The starting design was a 91-residue minibinder, modelled with its first strand running along a strand of the bacterial quinol monooxygenase YgiN and its fourth helix resting against a neighbouring helix of that target. All structures and binding changes here were computed rather than measured, and reflect how favorable each variant's predicted interface looked.

The target sequence: MGEVTLSGLLVCRSDEEVAAVEAHLRAHIELTRAEPGCLSFDVVRTEDPWVWRVDERFDGPAAFAAHQQRVAAGEWGAATKTVERRYSVRGL

The starting binder: DDMEWNINASIDDPELKKLLEEGEKIFEERGDDVPFSELSKKEQKIFEKLLKRLYKYNGYSDEEFKEAFNSGDLNKILTLLRFIVTKARSN

Co-folded model of the target and the binder:
Amino acid sequence: MGEVTLSGLLVCRSDEEVAAVEAHLRAHIELTRAEPGCLSFDVVRTEDPWVWRVDERFDGPAAFAAHQQRVAAGEWGAATKTVERRYSVRGL
Amino acid sequence: DDMEWNINASIDDPELKKLLEEGEKIFEERGDDVPFSELSKKEQKIFEKLLKRLYKYNGYSDEEFKEAFNSGDLNKILTLLRFIVTKARSN
Repeated sequence: MGEVTLSGLLVCRSDEEVAAVEAHLRAHIELTRAEPGCLSFDVVRTEDPWVWRVDERFDGPAAFAAHQQRVAAGEWGAATKTVERRYSVRGL
Repeated sequence: DDMEWNINASIDDPELKKLLEEGEKIFEERGDDVPFSELSKKEQKIFEKLLKRLYKYNGYSDEEFKEAFNSGDLNKILTLLRFIVTKARSN
């Protein structure tokens, strides 16, 4: 088996949520791409200024779990916790 | 086989939403590594119902659910369910 992939949308519902994403996204991408087992991590704004497309690939379930734990303990998770996630995951 | 699983903040299936919340509470109380056999019968039933409803919500057949649940690898099933119920902190 191998890779775990996640894709979907990060959907803001207010300007405050957009501001939180904008303030923390660059650091989140940099930290995630530096994680062992992160094969790719892309978060790009769509034509809707409140919505980002998310595409992630990890080496396996252990790397994905470690990523989830780091996010839960960090600034990105805290700052964006109210933002709606519409994700699908494969490879678990 | 690579099954695809929705891990959404908004769920339009009230029974699934309730089961996801119940599952999350069990993991919060028990921790991530508890074996299925050490769960209470009530907790085991919640996870069985959760998995069955997840299969239906994601378009998989009842036969596929039964095969997965009756395979005997219930600890792999718990691992899958933990990833699914922990969506708020996945990214």

Binder W5 and I7 paired backbone to backbone with target V89 and Y87, and A9, in the following loop, continued the pairing with target R85. Binder E4 formed a salt bridge with target R90. From the fourth helix, F83 nestled among target P61, F64, A65 and L92.

The first design carried N8T, and with it in the sequence, predicted affinity was essentially unchanged. On the binder's strand, threonine still lay against target R86 but gave up asparagine's hydrogen bond to the backbone of target Y87. Binder N6 also lost its bond to target S88. The starting design remained the parent sequence, the best so far and the base for further mutations.

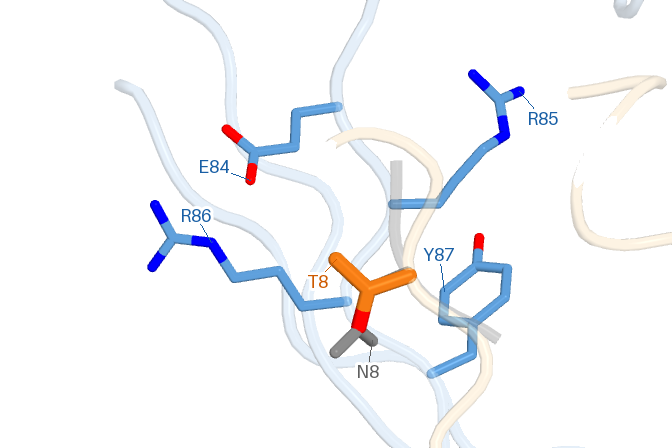
N8T beside target E84, R85, R86 and Y87, with the old side chain gray, the new one orange and target residues blue. Only one of the repeated predictions is pictured each time, with dashes for its possible hydrogen bonds; the discussion ignores those that don't recur across predictions.

Carrying R89F, the binder was expected to attach about as firmly as before. In the fourth helix, arginine had grazed target V71, and phenylalanine only grazed target R85 and Y87, which suggested that the ring found little to cover. Binder S90 gained a backbone hydrogen bond to target R85, but the mutation was not kept.

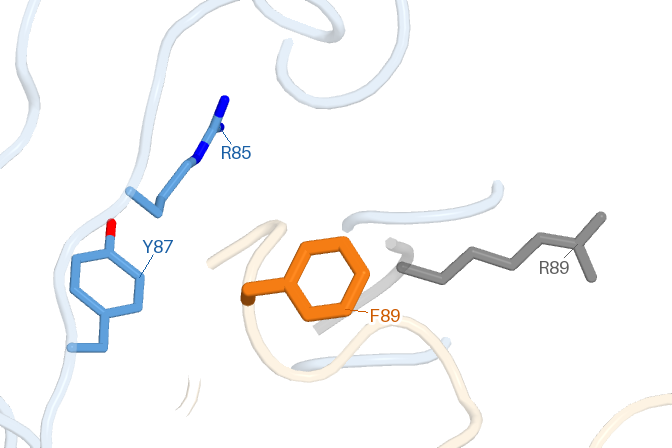
R89F near target R85 and Y87, with the old binder laid onto the new pose.

For predicted binding, N8T together with I84L was beneficial. T8 behaved as before, while in the fourth helix leucine lightly reached target L92, where isoleucine had made no lasting contact. Since N8T alone had been neutral, I84L appeared to make the difference, perhaps because its branching better suited that hydrophobic spot. Both mutations entered the parent sequence.

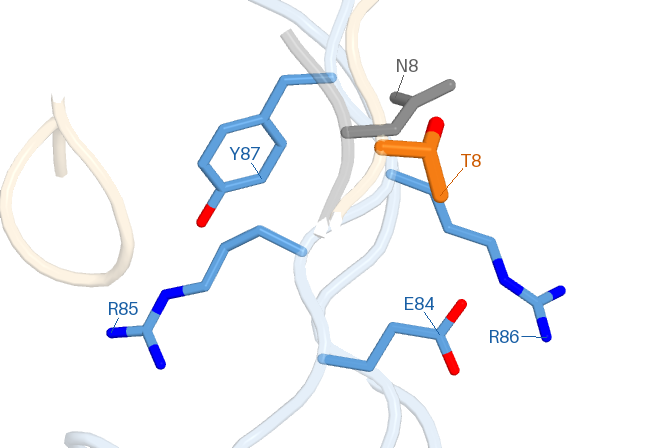
N8T with target E84, R85, R86 and Y87.

Binding was next evaluated for W5M with T86M, which hurt it badly in the prediction. W5 had paired with target V89, while helical T86 had no consistent partner. The variant could not be placed reliably, so its contacts offered no explanation, and it was dropped.

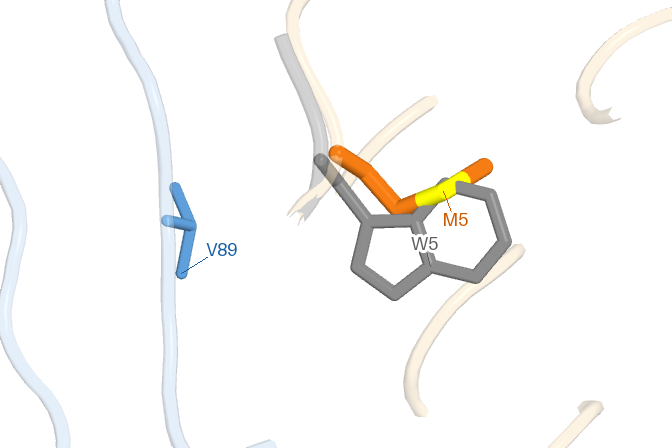
W5M beside target V89.

Once D2F and N91Y were in the sequence, computed affinity was lower. At the binder's two ends, D2 had made a backbone hydrogen bond to target R90, and N91 had rested against target E56 and Y87. Aromatic rings may have been too bulky there, but the pose was uncertain, and neither mutation was kept.

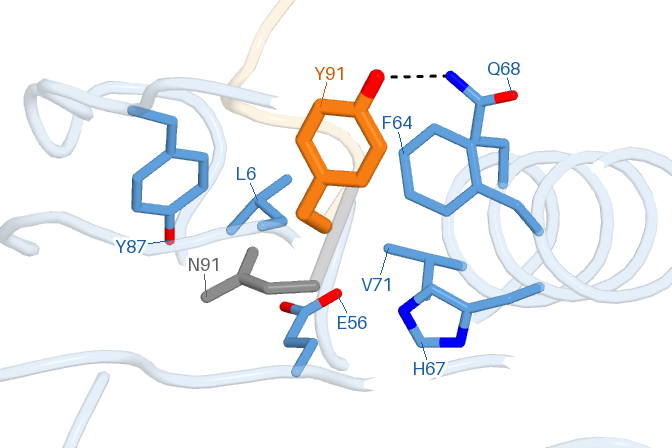
N91Y among target L6, E56, F64, H67, Q68, V71 and Y87.

Carrying E4N and R89I, the binder was predicted to attach less firmly. E4 had lain against target S88 and R90, and binder R89 had skimmed target Q68 and V71. Neutral asparagine could not preserve the salt bridge to target R90, a plausible cost, though no trustworthy pose emerged to separate the mutations. The parent sequence stood.

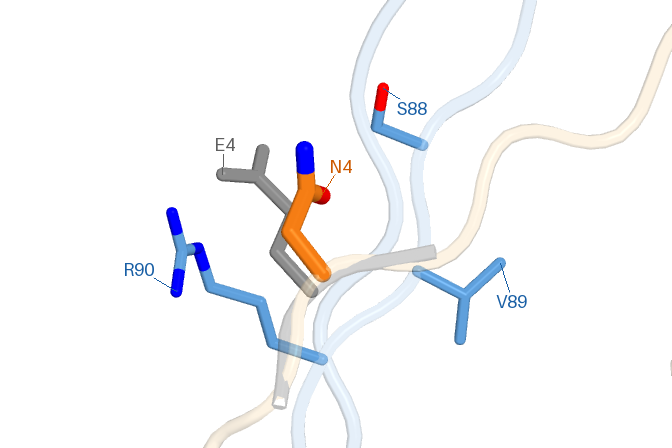
E4N beside target S88, V89 and R90.

For modelled binding, N6Q with A9N was beneficial, and both were carried forward. Q6, like the asparagine before it, only brushed target Y87 and S88. Where A9 had offered just backbone pairing, N9 hydrogen-bonded to the backbones of target V83 and R85 and lay against target E84 and R85. Binder E4 and T8 also gained hydrogen bonds, to target S88 and the R85 backbone respectively. A short amide seemed well suited to this exposed backbone, although neither mutation was tested alone.

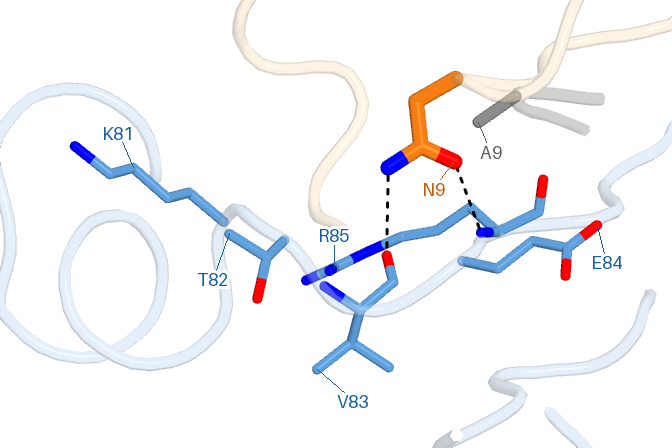
A9N alongside target K81, T82, V83, E84 and R85.

Binding was then evaluated for R89F on this parent sequence, and the mutation greatly helped it in the prediction. Arginine had only skimmed target R85 and Y87, whereas phenylalanine settled against target G77 and K81, where a glycine and a lysine's hydrocarbon stem could accommodate a ring. Binder T86 and S90 now met target Q68, and binder A88 met target R85. The same mutation had been neutral earlier, so its value apparently depended on the intervening changes. It joined the parent sequence.

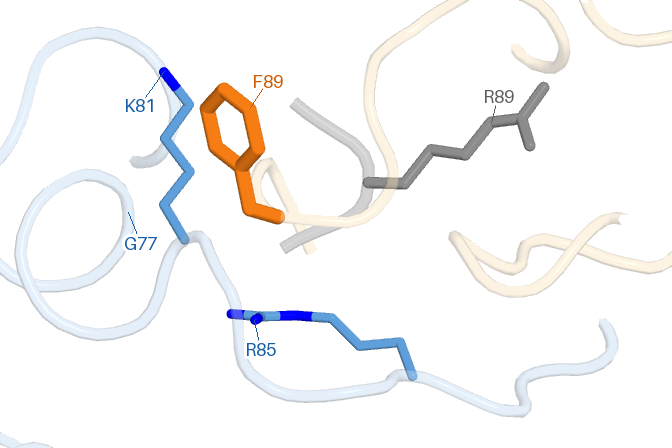
R89F with target G77, K81 and R85.

With T86S and S90F in the sequence, expected affinity was lower. In the fourth helix, S86 scarcely reached target Q68, which threonine, with its extra methyl group, had leaned on. F90 made a backbone hydrogen bond to target R85 but gave up serine's fit against target Q68 and A72. The helix probably sat less snugly, and the pair was discarded.

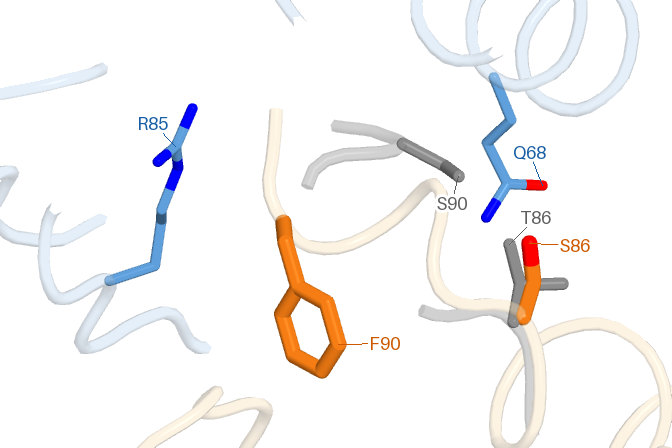
S90F and T86S near target Q68 and R85, with the old binder laid onto the new pose.

Carrying E4V, the binder was predicted to attach far less firmly. Valine still touched target R90 but could form neither the salt bridge to it nor the hydrogen bond to target S88. Binder A88 and F89 lost their packing too, suggesting that glutamate helped position the whole interface. E4 stayed.

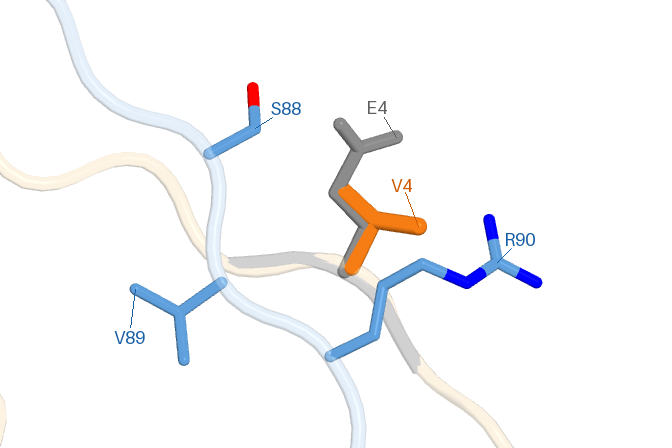
E4V beside target S88, V89 and R90.

For computed binding, W5I with F83L was strongly detrimental. W5 had paired with target V89, and F83 had covered target P61, F64, A65 and L92. Smaller aliphatic side chains may have been poor substitutes for the rings, but without a dependable pose the loss could not be assigned to either. Both were rejected.

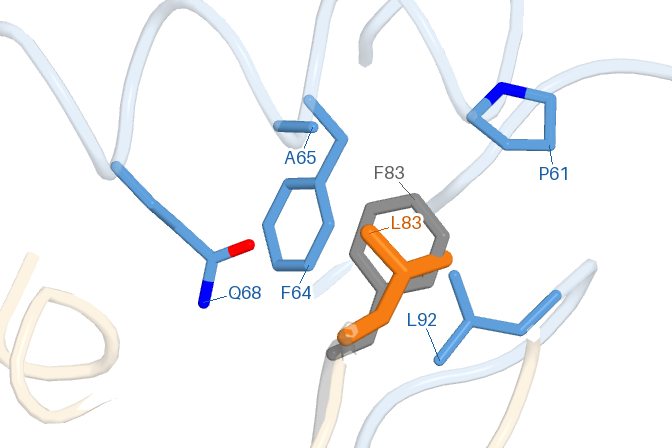
F83L among target P61, F64, A65, Q68 and L92.

Binding was evaluated for T8E, which severely hurt it in the prediction. Threonine had hydrogen-bonded to the backbone of target R85, while glutamate merely grazed target R85, R86 and Y87, forming no salt bridge despite the arginines. Binder S10 lost its bond to target E84, and binder T86 and A88 lost their packing. The short, strand-favoring threonine seemed the better fit and remained.

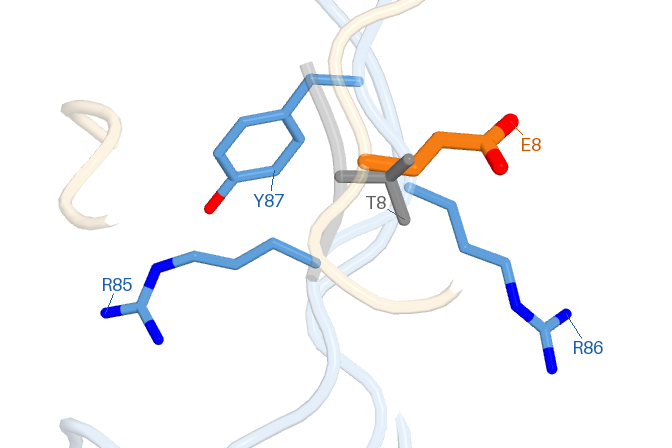
T8E beside target R85, R86 and Y87.

Once S10K was in the sequence, modelled affinity was lower. In the loop after the binder's strand, lysine still lay against target E84 but traded serine's hydrogen bond to it for one to the backbone of target T82. Binder N91 switched partners, and binder F89 left target G77 and K81. The long side chain may have shifted the binder, and it was not retained.

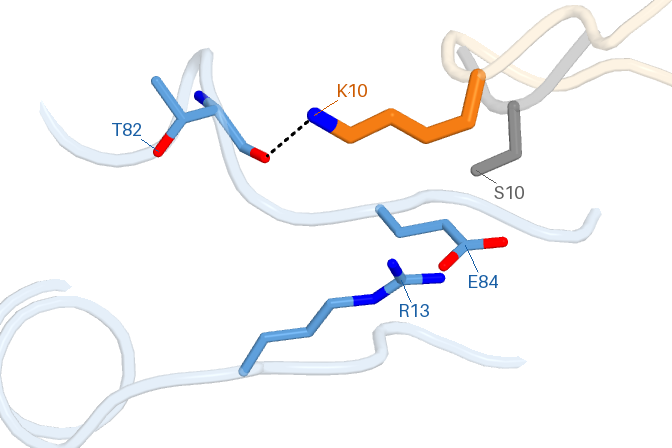
S10K near target R13, T82 and E84.

Carrying I7W, the binder was expected to hold less firmly. Tryptophan preserved the strand's contacts with target Y87 and V89 and also reached target L6, F64 and Q68. However, binder T86 and A88 lost their packing, and binder F89 exchanged target G77 for R85. The large ring probably displaced the fourth helix, and I7 stayed.

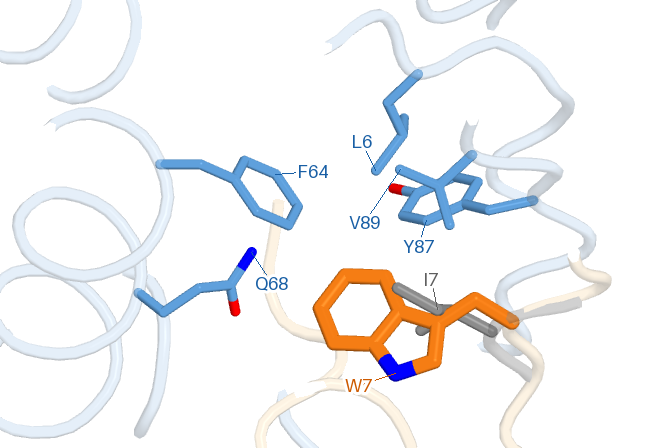
I7W among target L6, F64, Q68, Y87 and V89.

For predicted binding, E4V with N70G was highly detrimental. Valine again removed the polar links to target S88 and R90, while position 70, in the binder's third helix, had no stable target contact before or after. E4V had been very costly alone, so it was the likely cause. The parent sequence was unchanged.

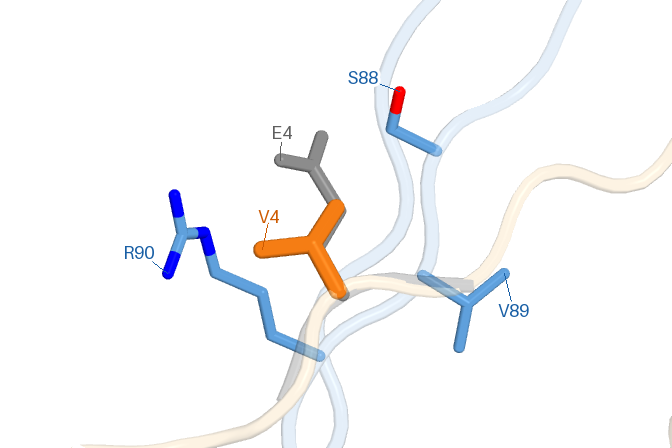
E4V with target S88, V89 and R90.

Binding was evaluated for W5Y with N9E, which were computed to hurt it greatly. W5 had paired with target V89, and N9 had bonded to the backbones of target V83 and R85. Glutamate lacked asparagine's side-chain hydrogen-bond donor and might have repelled target E84, but the pose was too uncertain to confirm this or to clear W5Y. Neither was kept.

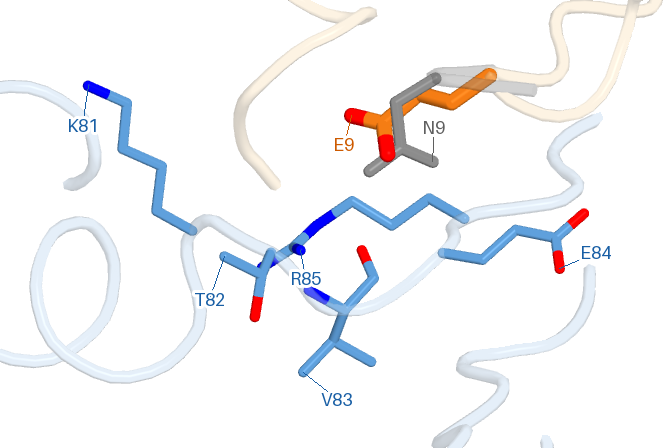
N9E alongside target K81, T82, V83, E84 and R85.

Once K87A was in the sequence, predicted affinity was higher, and the mutation was adopted. In the fourth helix, lysine had found no consistent partner, whereas alanine lightly touched target L6, Q68, R85 and Y87. Binder N9 and F83 gained backbone hydrogen bonds to target R85 and Q68 respectively, and binder L84 met target V89, although binder I7, A88 and F89 lost some packing. Removing a long, charged side chain plausibly let the helix settle closer.

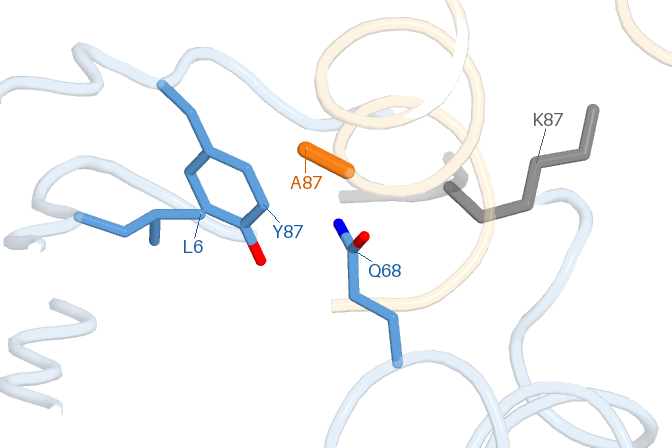
K87A near target L6, Q68 and Y87, with the old binder laid onto the new pose.

That design was the best overall. It combined N6Q, N8T, A9N, I84L, K87A and R89F, and was predicted to bind far better than the start.

The final sequence: DDMEWQITNSIDDPELKKLLEEGEKIFEERGDDVPFSELSKKEQKIFEKLLKRLYKYNGYSDEEFKEAFNSGDLNKILTLLRFLVTAAFSN

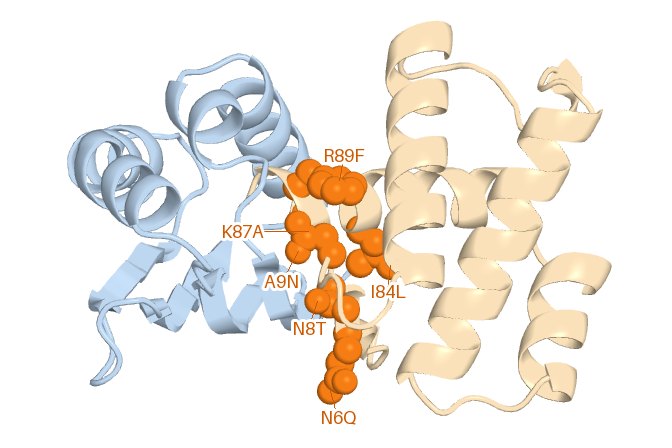
The final complex, with the target pale blue, the binder pale orange and side chains that differ from the start as orange spheres.

Taken together, the predictions favored a binder strand paired with target V89 and Y87 through W5 and I7, supported by well-fitted polar side chains. These were glutamate at binder position 4 for target S88 and R90, threonine at 8 and asparagine at 9 for the target backbone around V83 and R85, and serine at 10 for target E84. On the fourth helix, they favored hydrophobic L80, F83 and L84 around target L92, with F83 also covering target P61, F64 and A65, and a small residue at 87. Binder T86, S90 and N91 held the region around target Q68 and R85. Phenylalanine at binder position 89 helped only in a suitable background, and it had no firm contact in the final pose.

The predictions disfavored losing the acid at binder position 4, a bulky ring at 7, and the long, charged side chains tried at 8 and 10. They also counselled caution about replacing W5, N9 or F83, or putting rings at 90 and 91, though those mutations were seen only in pairs.